Engineer: The target is a DUF1934 domain-containing protein from Oscillospiraceae, with this sequence: MEKKNVLINIKGLQKDAENESENVELLTEGTFYKEKEKYYLVYKETEVTGMEGTTTTVEIENQKVAIIRNGVVNNQLLFIPNKKTTSYYNTQFGSLTVSVISSNVKVDVGDEGGNLDISYRMDINDEFANESSLSINIKEA

The starting nanobody, numbered sequentially rather than by an antibody scheme, is: QVQLQESGGGLVQAGGSLRLSCAASGSLFEFFAATWYRQAPGKQREWVATMFDNGIKFYASSVEGRFTLSRDNAKNTVYLQMNSLKPEDTAVYYCNLTLLLLSYWGQGTQVTVSS

This is the structural model for those sequences.
């Protein structure tokens, strides 16, 4: 599959310990392709997300989604349905242990794009950080 | 859990200076990237400047050379020093802290620059 230019609509709902929800919507452009049975969505972060200088790659499998950031910001998060995944965020100030517990990972993505929906809880250093849902829509440009 | 409080806004004459502060409650402040945005009435929110935890900074072209970001991790505070202010800088200024998929916003502080 050749790389395609796509429009990407990302919607997030975030709750913290005070149970306040914040709705975030991002419209951006990127590239979308398939390699070795995985879909890849790649886009550059901008000042709108506060991660200018970072490239985000979303690796999409039927039961597994990874969000990987490289550049000024470097991290990765892994979402597997009904599973706790742990990753490490290393900085000059030390390492954060980041755990994601995904209650839902719904992938409806094919060669022309589609939708993915993720519901999760994030803990940092074993303390509750937030509870979120993330929706990504991928459309040929 | 992070809560943000902006301060330091106010009314100032063109050519003047203000220093905005963004004070954060909670842990892990040193890991967050800090961003200032501004929004004038009837306009879309505009990015102003970002400082990452590693000290790398970016500024919008409209403010570069006039505005300076700094942070004090011991005080959980980010500062925006605004010099040579213009009427076009009039806006509500918002502080945003981000880490991983986390994003926290303050309530905003009004900056008004009179001619």
């Amino acid at each position: 599959m050749e790389k395609k230019n796509v429009l990407i609509n990302i919607k997030g709902l975030q709750k913290d310990a005070e149970n306040e929800s914040e709705n975030v919507e991002l419209l951006t452009e990127g590239t979308f392709y398939k390699e070795k049975e995985k879909y890849y969505l790649v886009y550059k972060e901008t000042e709108v997300t506060g991660m200018e200088g970072t490239t985000t790659t979303v690796e999409i499998e039927n039961q597994k989604v990874a969000i990987i950031r490289n550049g000024v910001v470097n991290n990765q998060l892994l979402f597997i349905p009904n599973k706790k995944t742990t990753s490490y965020y290393n900085t000059q100030f030390g390492s954060l242990t980041v755990s994601v517990i995904s209650s839902n990972v719904k992938v409806d993505v094919g060669d022309e794009g589609g939708n993915l929906d993720i519901s999760y809880r994030m803990d940092i250093n074993d303390e509750f950080a937030n509870e979120s849902s993330l929706s990504i829509n991928i459309k040929e440009a | 859990q992070v809560q943000l409080q902006e301060s330091g806004g106010g009314l100032v004459q063109a050519g003047g200076s203000l220093r905005l502060s963004c004070a954060a409650s909670g842990s892990l402040f040193e890991f967050f990237a800090a961003t200032w945005y501004r929004q004038a009435p009837g306009k879309q929110r505009e990015w102003v400047a970002t400082m990452f935890d590693n000290g790398i900074k970016f500024y919008a072209s409209s403010v570069e050379g006039r505005f300076t970001l700094s942070r004090d991790n011991a005080k959980n505070t980010v500062y925006l020093q605004m010099n040579s202010l213009k009427p076009e800088d009039t806006a509500v200024y918002y502080c945003n802290l981000t880490l991983l998929l986390l994003s926290y916003w303050g309530q905003g502080t009004q900056v008004t620059v009179s001619s």

Analyst: All structures and effects on binding here come from a structure prediction model, and none from laboratory measurement.

Engineer: The first trial is F31I, in the binder's CDR1. How does it fare?

Analyst: It is predicted to bind far worse. F31 rests against target T91, F93, G94 and L96, whereas the isoleucine variant cannot be placed reliably on the target. That patch probably needs a broad, flat ring, which a shorter, branched side chain cannot imitate. The starting sequence remains the working design.

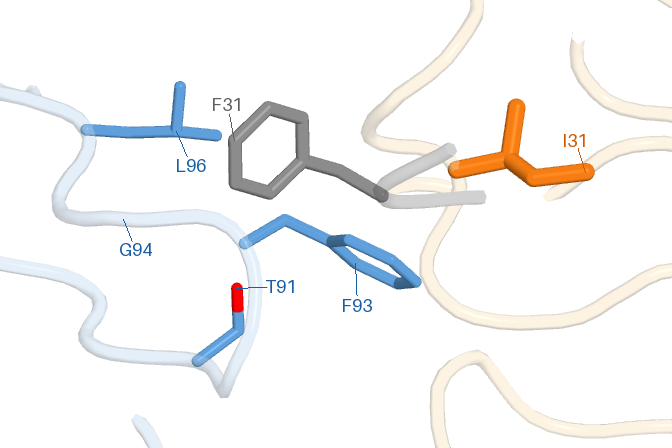
F31I overlaid on the earlier pose near target T91, F93, G94 and L96, with the old side chain gray, the new one orange and target residues blue. Dashes in these pictures mark polar contacts in a single prediction; the text counts only contacts that most of the models share.

Engineer: What about D53E, in CDR2?

Analyst: The modelled interaction is essentially unchanged. Either residue hydrogen-bonds to target Q92 through its own backbone, which may explain why a longer side chain is tolerated. Glutamate adds contact with target T91, while binder Y37 loses its bond to the backbone of target E47. D53 stays.

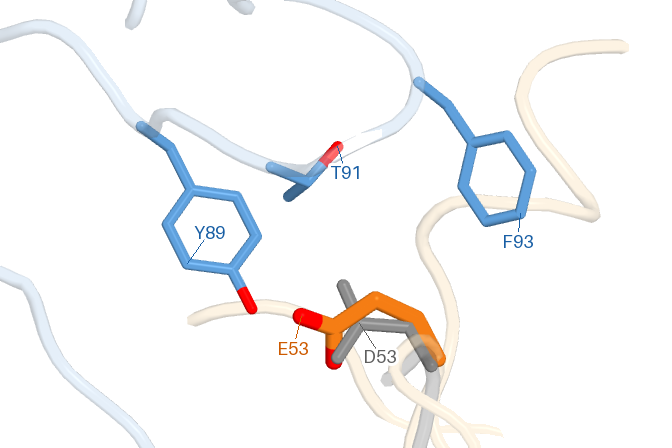
D53E beside target Y89, T91 and F93.

Engineer: What does L101F do in CDR3?

Analyst: The modelled interface deteriorates, so leucine is kept. L101 nestles against target L77, Y120 and M122. The ring keeps L77 and M122 but trades Y120 for I67 and R69, and binder Q1 and Y37 lose hydrogen bonds to the target backbone at A129 and V48. The extra bulk may shift how the binder sits.

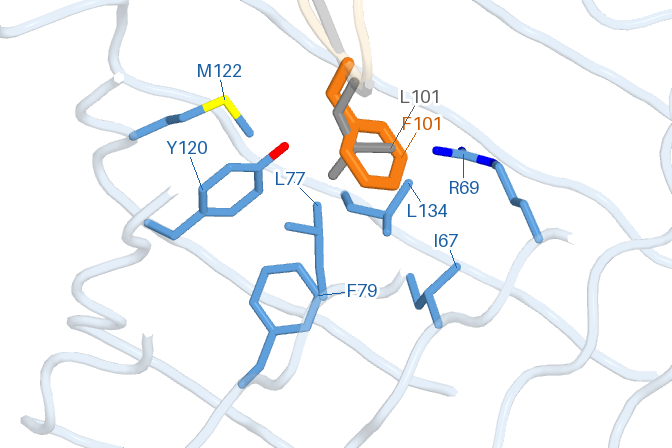
L101F among target I67, R69, L77, Y120 and M122.

Engineer: And L28D, in CDR1?

Analyst: That replacement underperforms in silico and is dropped. Leucine makes a nonpolar contact with target I124, while aspartate hydrogen-bonds to neighbouring N125 instead. Binder Q1 also loses its bond to target A129. The new polar contact apparently fails to repay the lost hydrophobic packing.

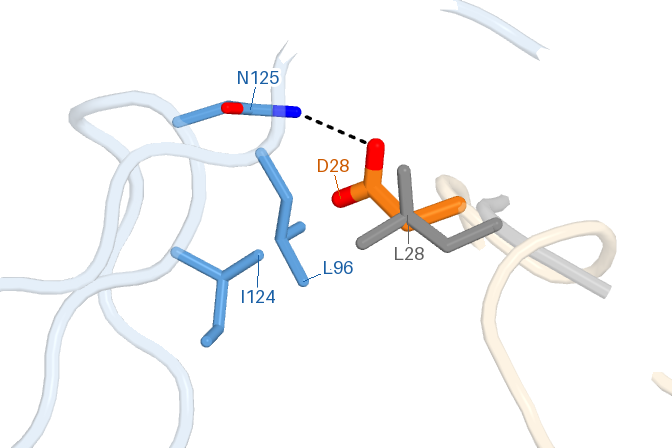
L28D near target L96, I124 and N125.

Engineer: How does S103P, in CDR3, turn out?

Analyst: The modelled interaction gets much weaker, and no dependable bound arrangement emerges. The backbone of S103 hydrogen-bonds to target Q14. Proline lacks an amide hydrogen and restricts backbone shape, so it plausibly disrupts that bond or the loop around it. Serine remains.

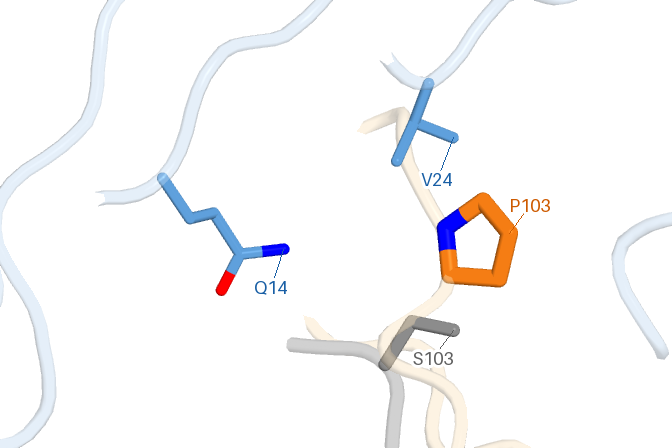
S103P with target Q14 and V24.

Engineer: What happens with L101W in the same loop?

Analyst: It is predicted to bind worse and is set aside. Like phenylalanine, tryptophan leaves target Y120 for I67 and R69 while holding L77 and M122. Binder L102 gains target I124, and binder Q1 loses its bond to target A129. Both results suggest that large rings fit this site poorly.

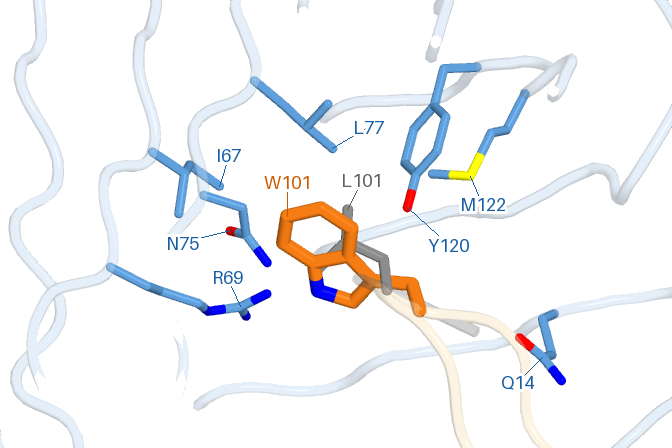
L101W among target I67, R69, L77, Y120 and M122.

Engineer: How does S103Y compare with the working design?

Analyst: The two perform about equally in silico, so serine stays. Tyrosine preserves the backbone bond to target Q14 and adds contact with V24 and T49, while binder Q1 loses its bond to target A129. Taken with proline, this suggests that the backbone matters more here than the side chain.

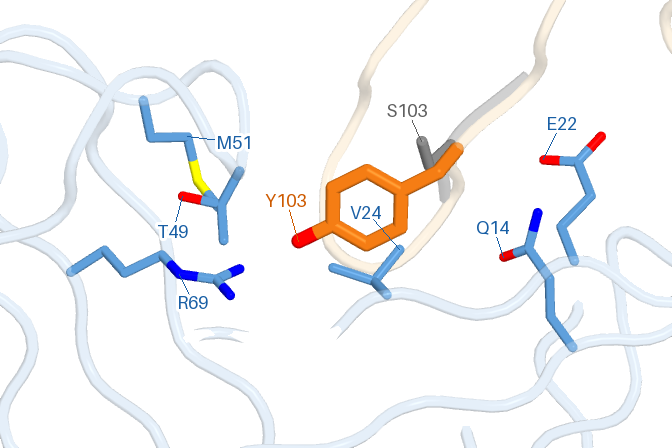
S103Y near target Q14, V24 and T49.

Engineer: What comes of L101T?

Analyst: Predicted binding holds roughly level. Threonine gives up leucine's contacts with target L77, Y120 and M122, but hydrogen-bonds to N130 through both backbone and side chain. Target I124 now meets binder L102 instead of L28, and the bonds to target A129 and V48 disappear. A small polar residue seems able to compensate for the lost packing, but L101 is retained.

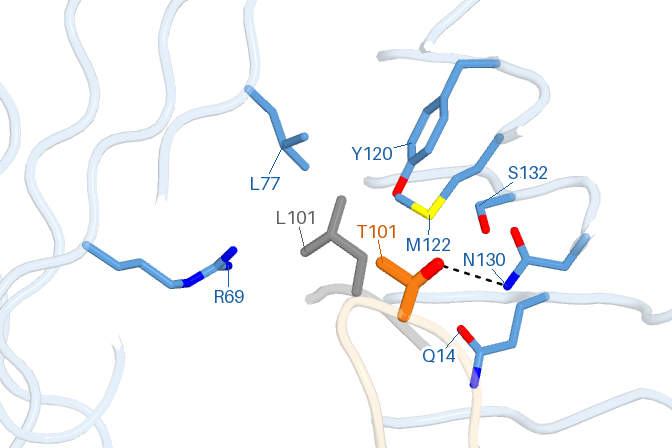
L101T with target L77, Y120, M122 and N130.

Engineer: And L102R, one position along CDR3?

Analyst: The modelled interface deteriorates sharply. Leucine lies against target M122, A129 and N130, and with arginine the prediction finds no trustworthy placement. A long, charged side chain is probably costly to bury on this partly nonpolar surface. Leucine stays.

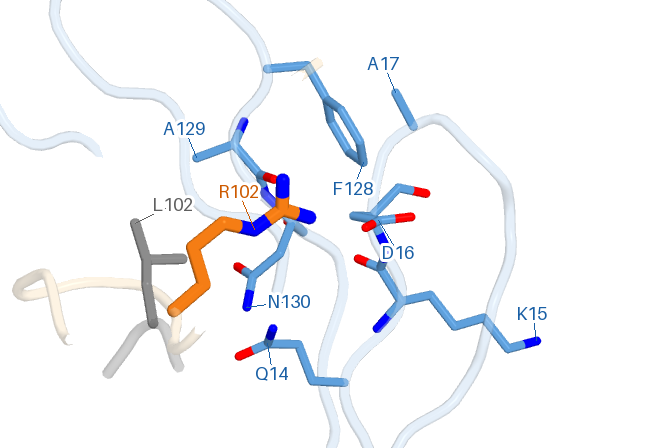
L102R overlaid on the earlier pose, near target Q14, D16, A129 and N130.

Engineer: The next trial combines K57T in CDR2 with T98K and S103N in CDR3. What is the result?

Analyst: The combination outperforms the working design in silico and takes its place. Binder T98 only grazes target T49, whereas the longer lysine hydrogen-bonds to its backbone. T49 ends a helical stretch, where exposed carbonyls can suit a positive donor. Binder N103 keeps the backbone bond to target Q14, and position 57 has no lasting contact either way. Binder L100 gains target L77, while Q1 and Y37 lose bonds to target A129 and E47. This trial alone cannot divide the credit.

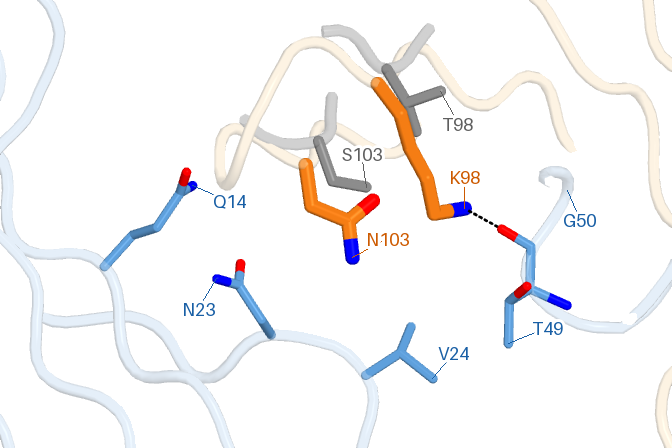
S103N and T98K near target Q14, V24, T49 and G50.

Engineer: On that design, what does K98N do?

Analyst: The modelled interaction gets weaker. Asparagine loses the bond to target T49 and merely brushes M51. Binder L100 loses target L77, although F52 and L99 pick up target G50 and Y89. With position 98 changed alone, the result supports a role for lysine, probably through its reach or charge. K98 is kept.

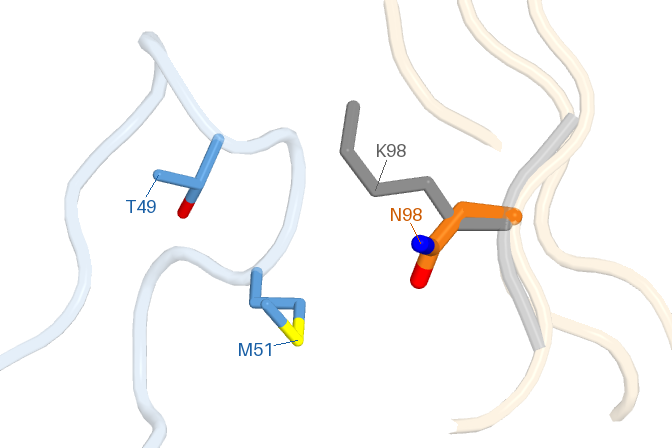
K98N beside target T49 and M51.

Engineer: What about L102F?

Analyst: It is predicted to bind much worse, so leucine remains. The ring retains target M122, A129 and N130 and adds Q14 and I124. Nearby, binder L99 gains target Y89 and L100 loses target L77. These contacts do not explain so large a drop, though the ring may strain the loop's fit.

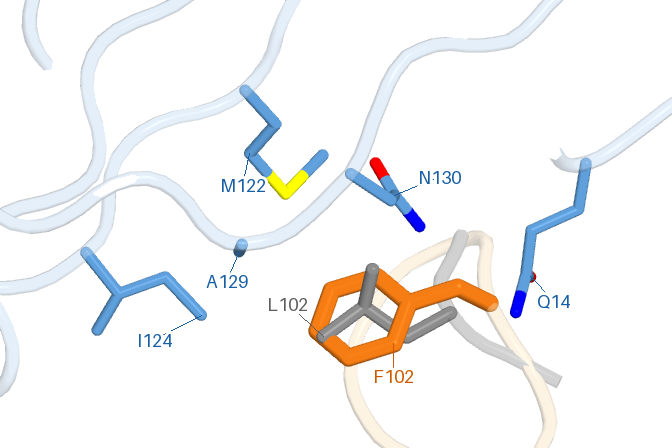
L102F among target Q14, M122, I124, A129 and N130.

Engineer: How do F52Y, D53Q and F58Y fare together in CDR2?

Analyst: They underperform in silico, and none is adopted. Y52 keeps phenylalanine's contacts with target M51, V72 and V73, adds G50, and hydrogen-bonds to the backbone of G50, M51 and E52. Binder Q53 preserves the backbone bond to target Q92, but Y58 loses hold of target V72. That loss, or the cost of stripping water from a hydroxyl, may outweigh the new bonds, but no single replacement can be blamed.

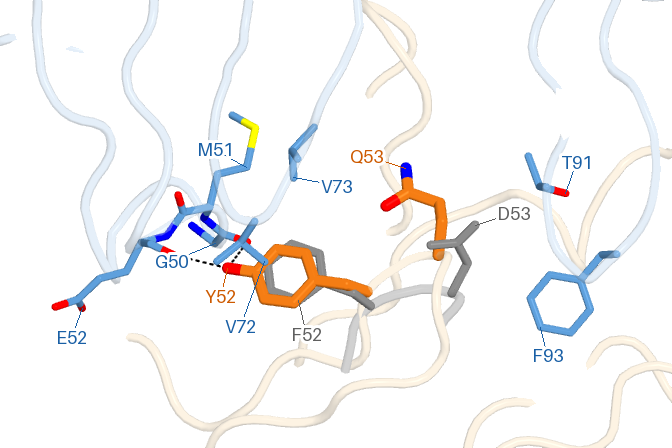
F52Y and D53Q near target G50, M51, E52, V72, V73 and T91.

Engineer: And F58M on its own?

Analyst: The modelled interface improves, and M58 joins the working design. Phenylalanine touches target V72, whereas methionine lies along target E52, and binder F52 gains contact with target G50. A flexible side chain may follow this target loop more easily than a rigid ring.

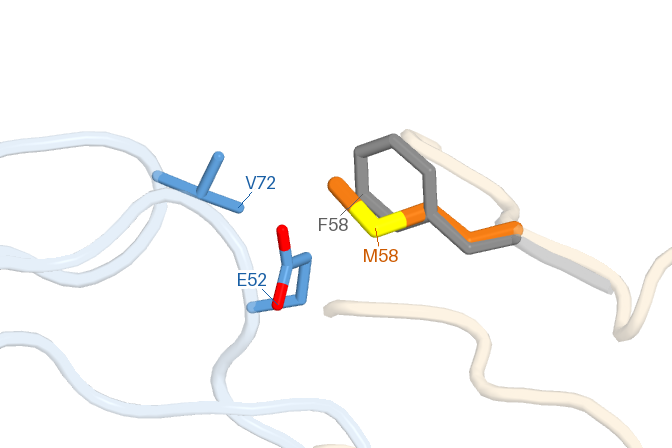
F58M with target E52 and V72.

Engineer: What is the effect of T35M, in CDR1?

Analyst: The modelled interaction gets stronger, so this replacement is carried forward. Threonine scarcely reaches target G50, while methionine settles against it. Binder W47 also gains contact with G50 as F52 loses it, and binder Y37 and T50 gain hydrogen bonds to the backbone of target T49 and G50, respectively. Glycine has no side chain, so methionine plausibly fills space beside it and helps seat the loop.

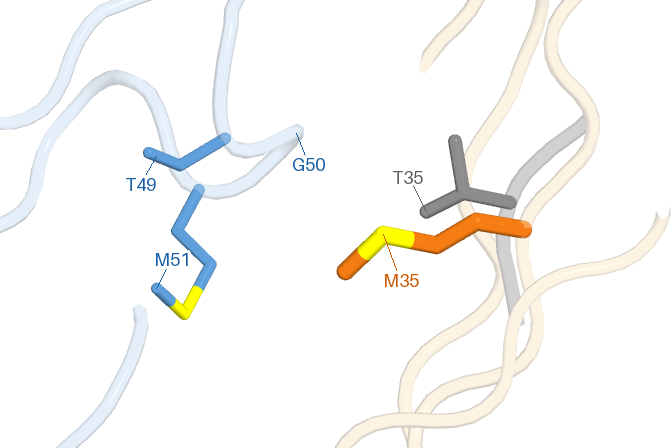
T35M beside target T49, G50 and M51.

Engineer: How about N54Y, in CDR2?

Analyst: It is predicted to bind about as well as the working design. Asparagine has only a glancing contact with target Q92. Tyrosine hydrogen-bonds to the backbone of target V72, and binder M58 gains target M51. The new bond may simply replace one with water, and N54 stays.

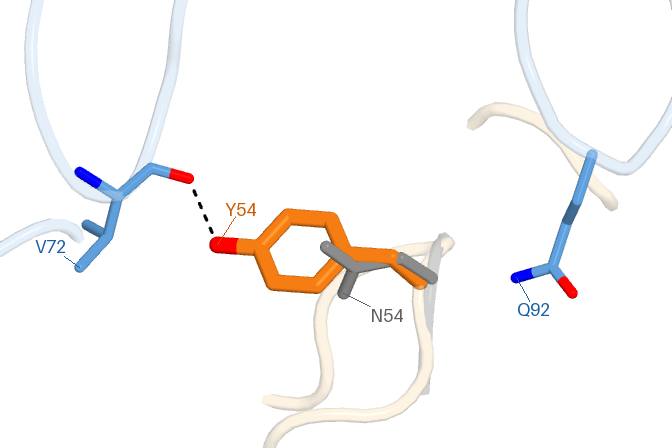
N54Y near target V72 and Q92.

Engineer: Which design comes out best overall?

Analyst: The one carrying T35M, K57T, F58M, T98K and S103N. It is predicted to bind far better than the start, with a confidently modelled interface. Its sequence is: QVQLQESGGGLVQAGGSLRLSCAASGSLFEFFAAMWYRQAPGKQREWVATMFDNGITMYASSVEGRFTLSRDNAKNTVYLQMNSLKPEDTAVYYCNLKLLLLNYWGQGTQVTVSS

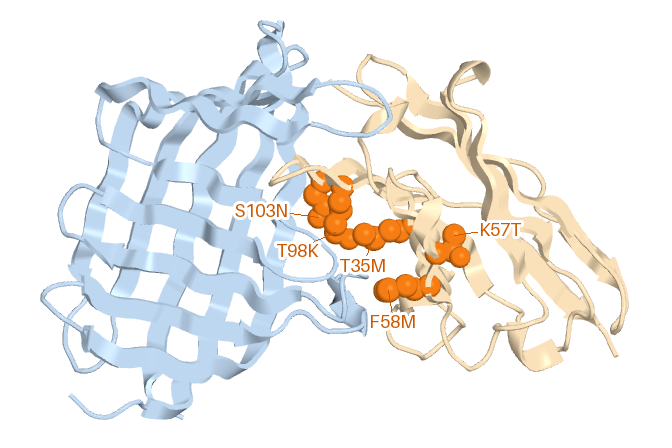
The final complex, with the target pale blue, the binder pale orange and side chains that differ from the start as orange spheres.

Engineer: So what does this target want from a binder?

Analyst: The predictions favor nonpolar side chains of the right shape. In CDR1, that means an aromatic F31 against target T91, F93, G94 and L96, and L28 against target I124. In CDR3, leucines 99 to 102 cover a surface that includes target L77, Y89, L96, Y120 and M122. Binder position 102 looks especially demanding, while 101 also accepts threonine.

They also favor engaging the target backbone around V48, T49 and G50, with a long donor at binder K98, hydrogen bonds from Y37 and T50, and packing from M35. Binder F52 covers target M51, V72 and V73. Methionine is preferred to phenylalanine at binder 58, although it shows no steady contact in the final complex. Binder positions 53 and 103 bond through their backbones and allow some variety.

The predictions argue against isoleucine at binder 31, aspartate at 28, arginine at 102, large rings at 101 or 102, and proline at 103. Added contacts alone do not ensure better predicted binding, so choose side chains whose size and polarity suit the spot they must occupy.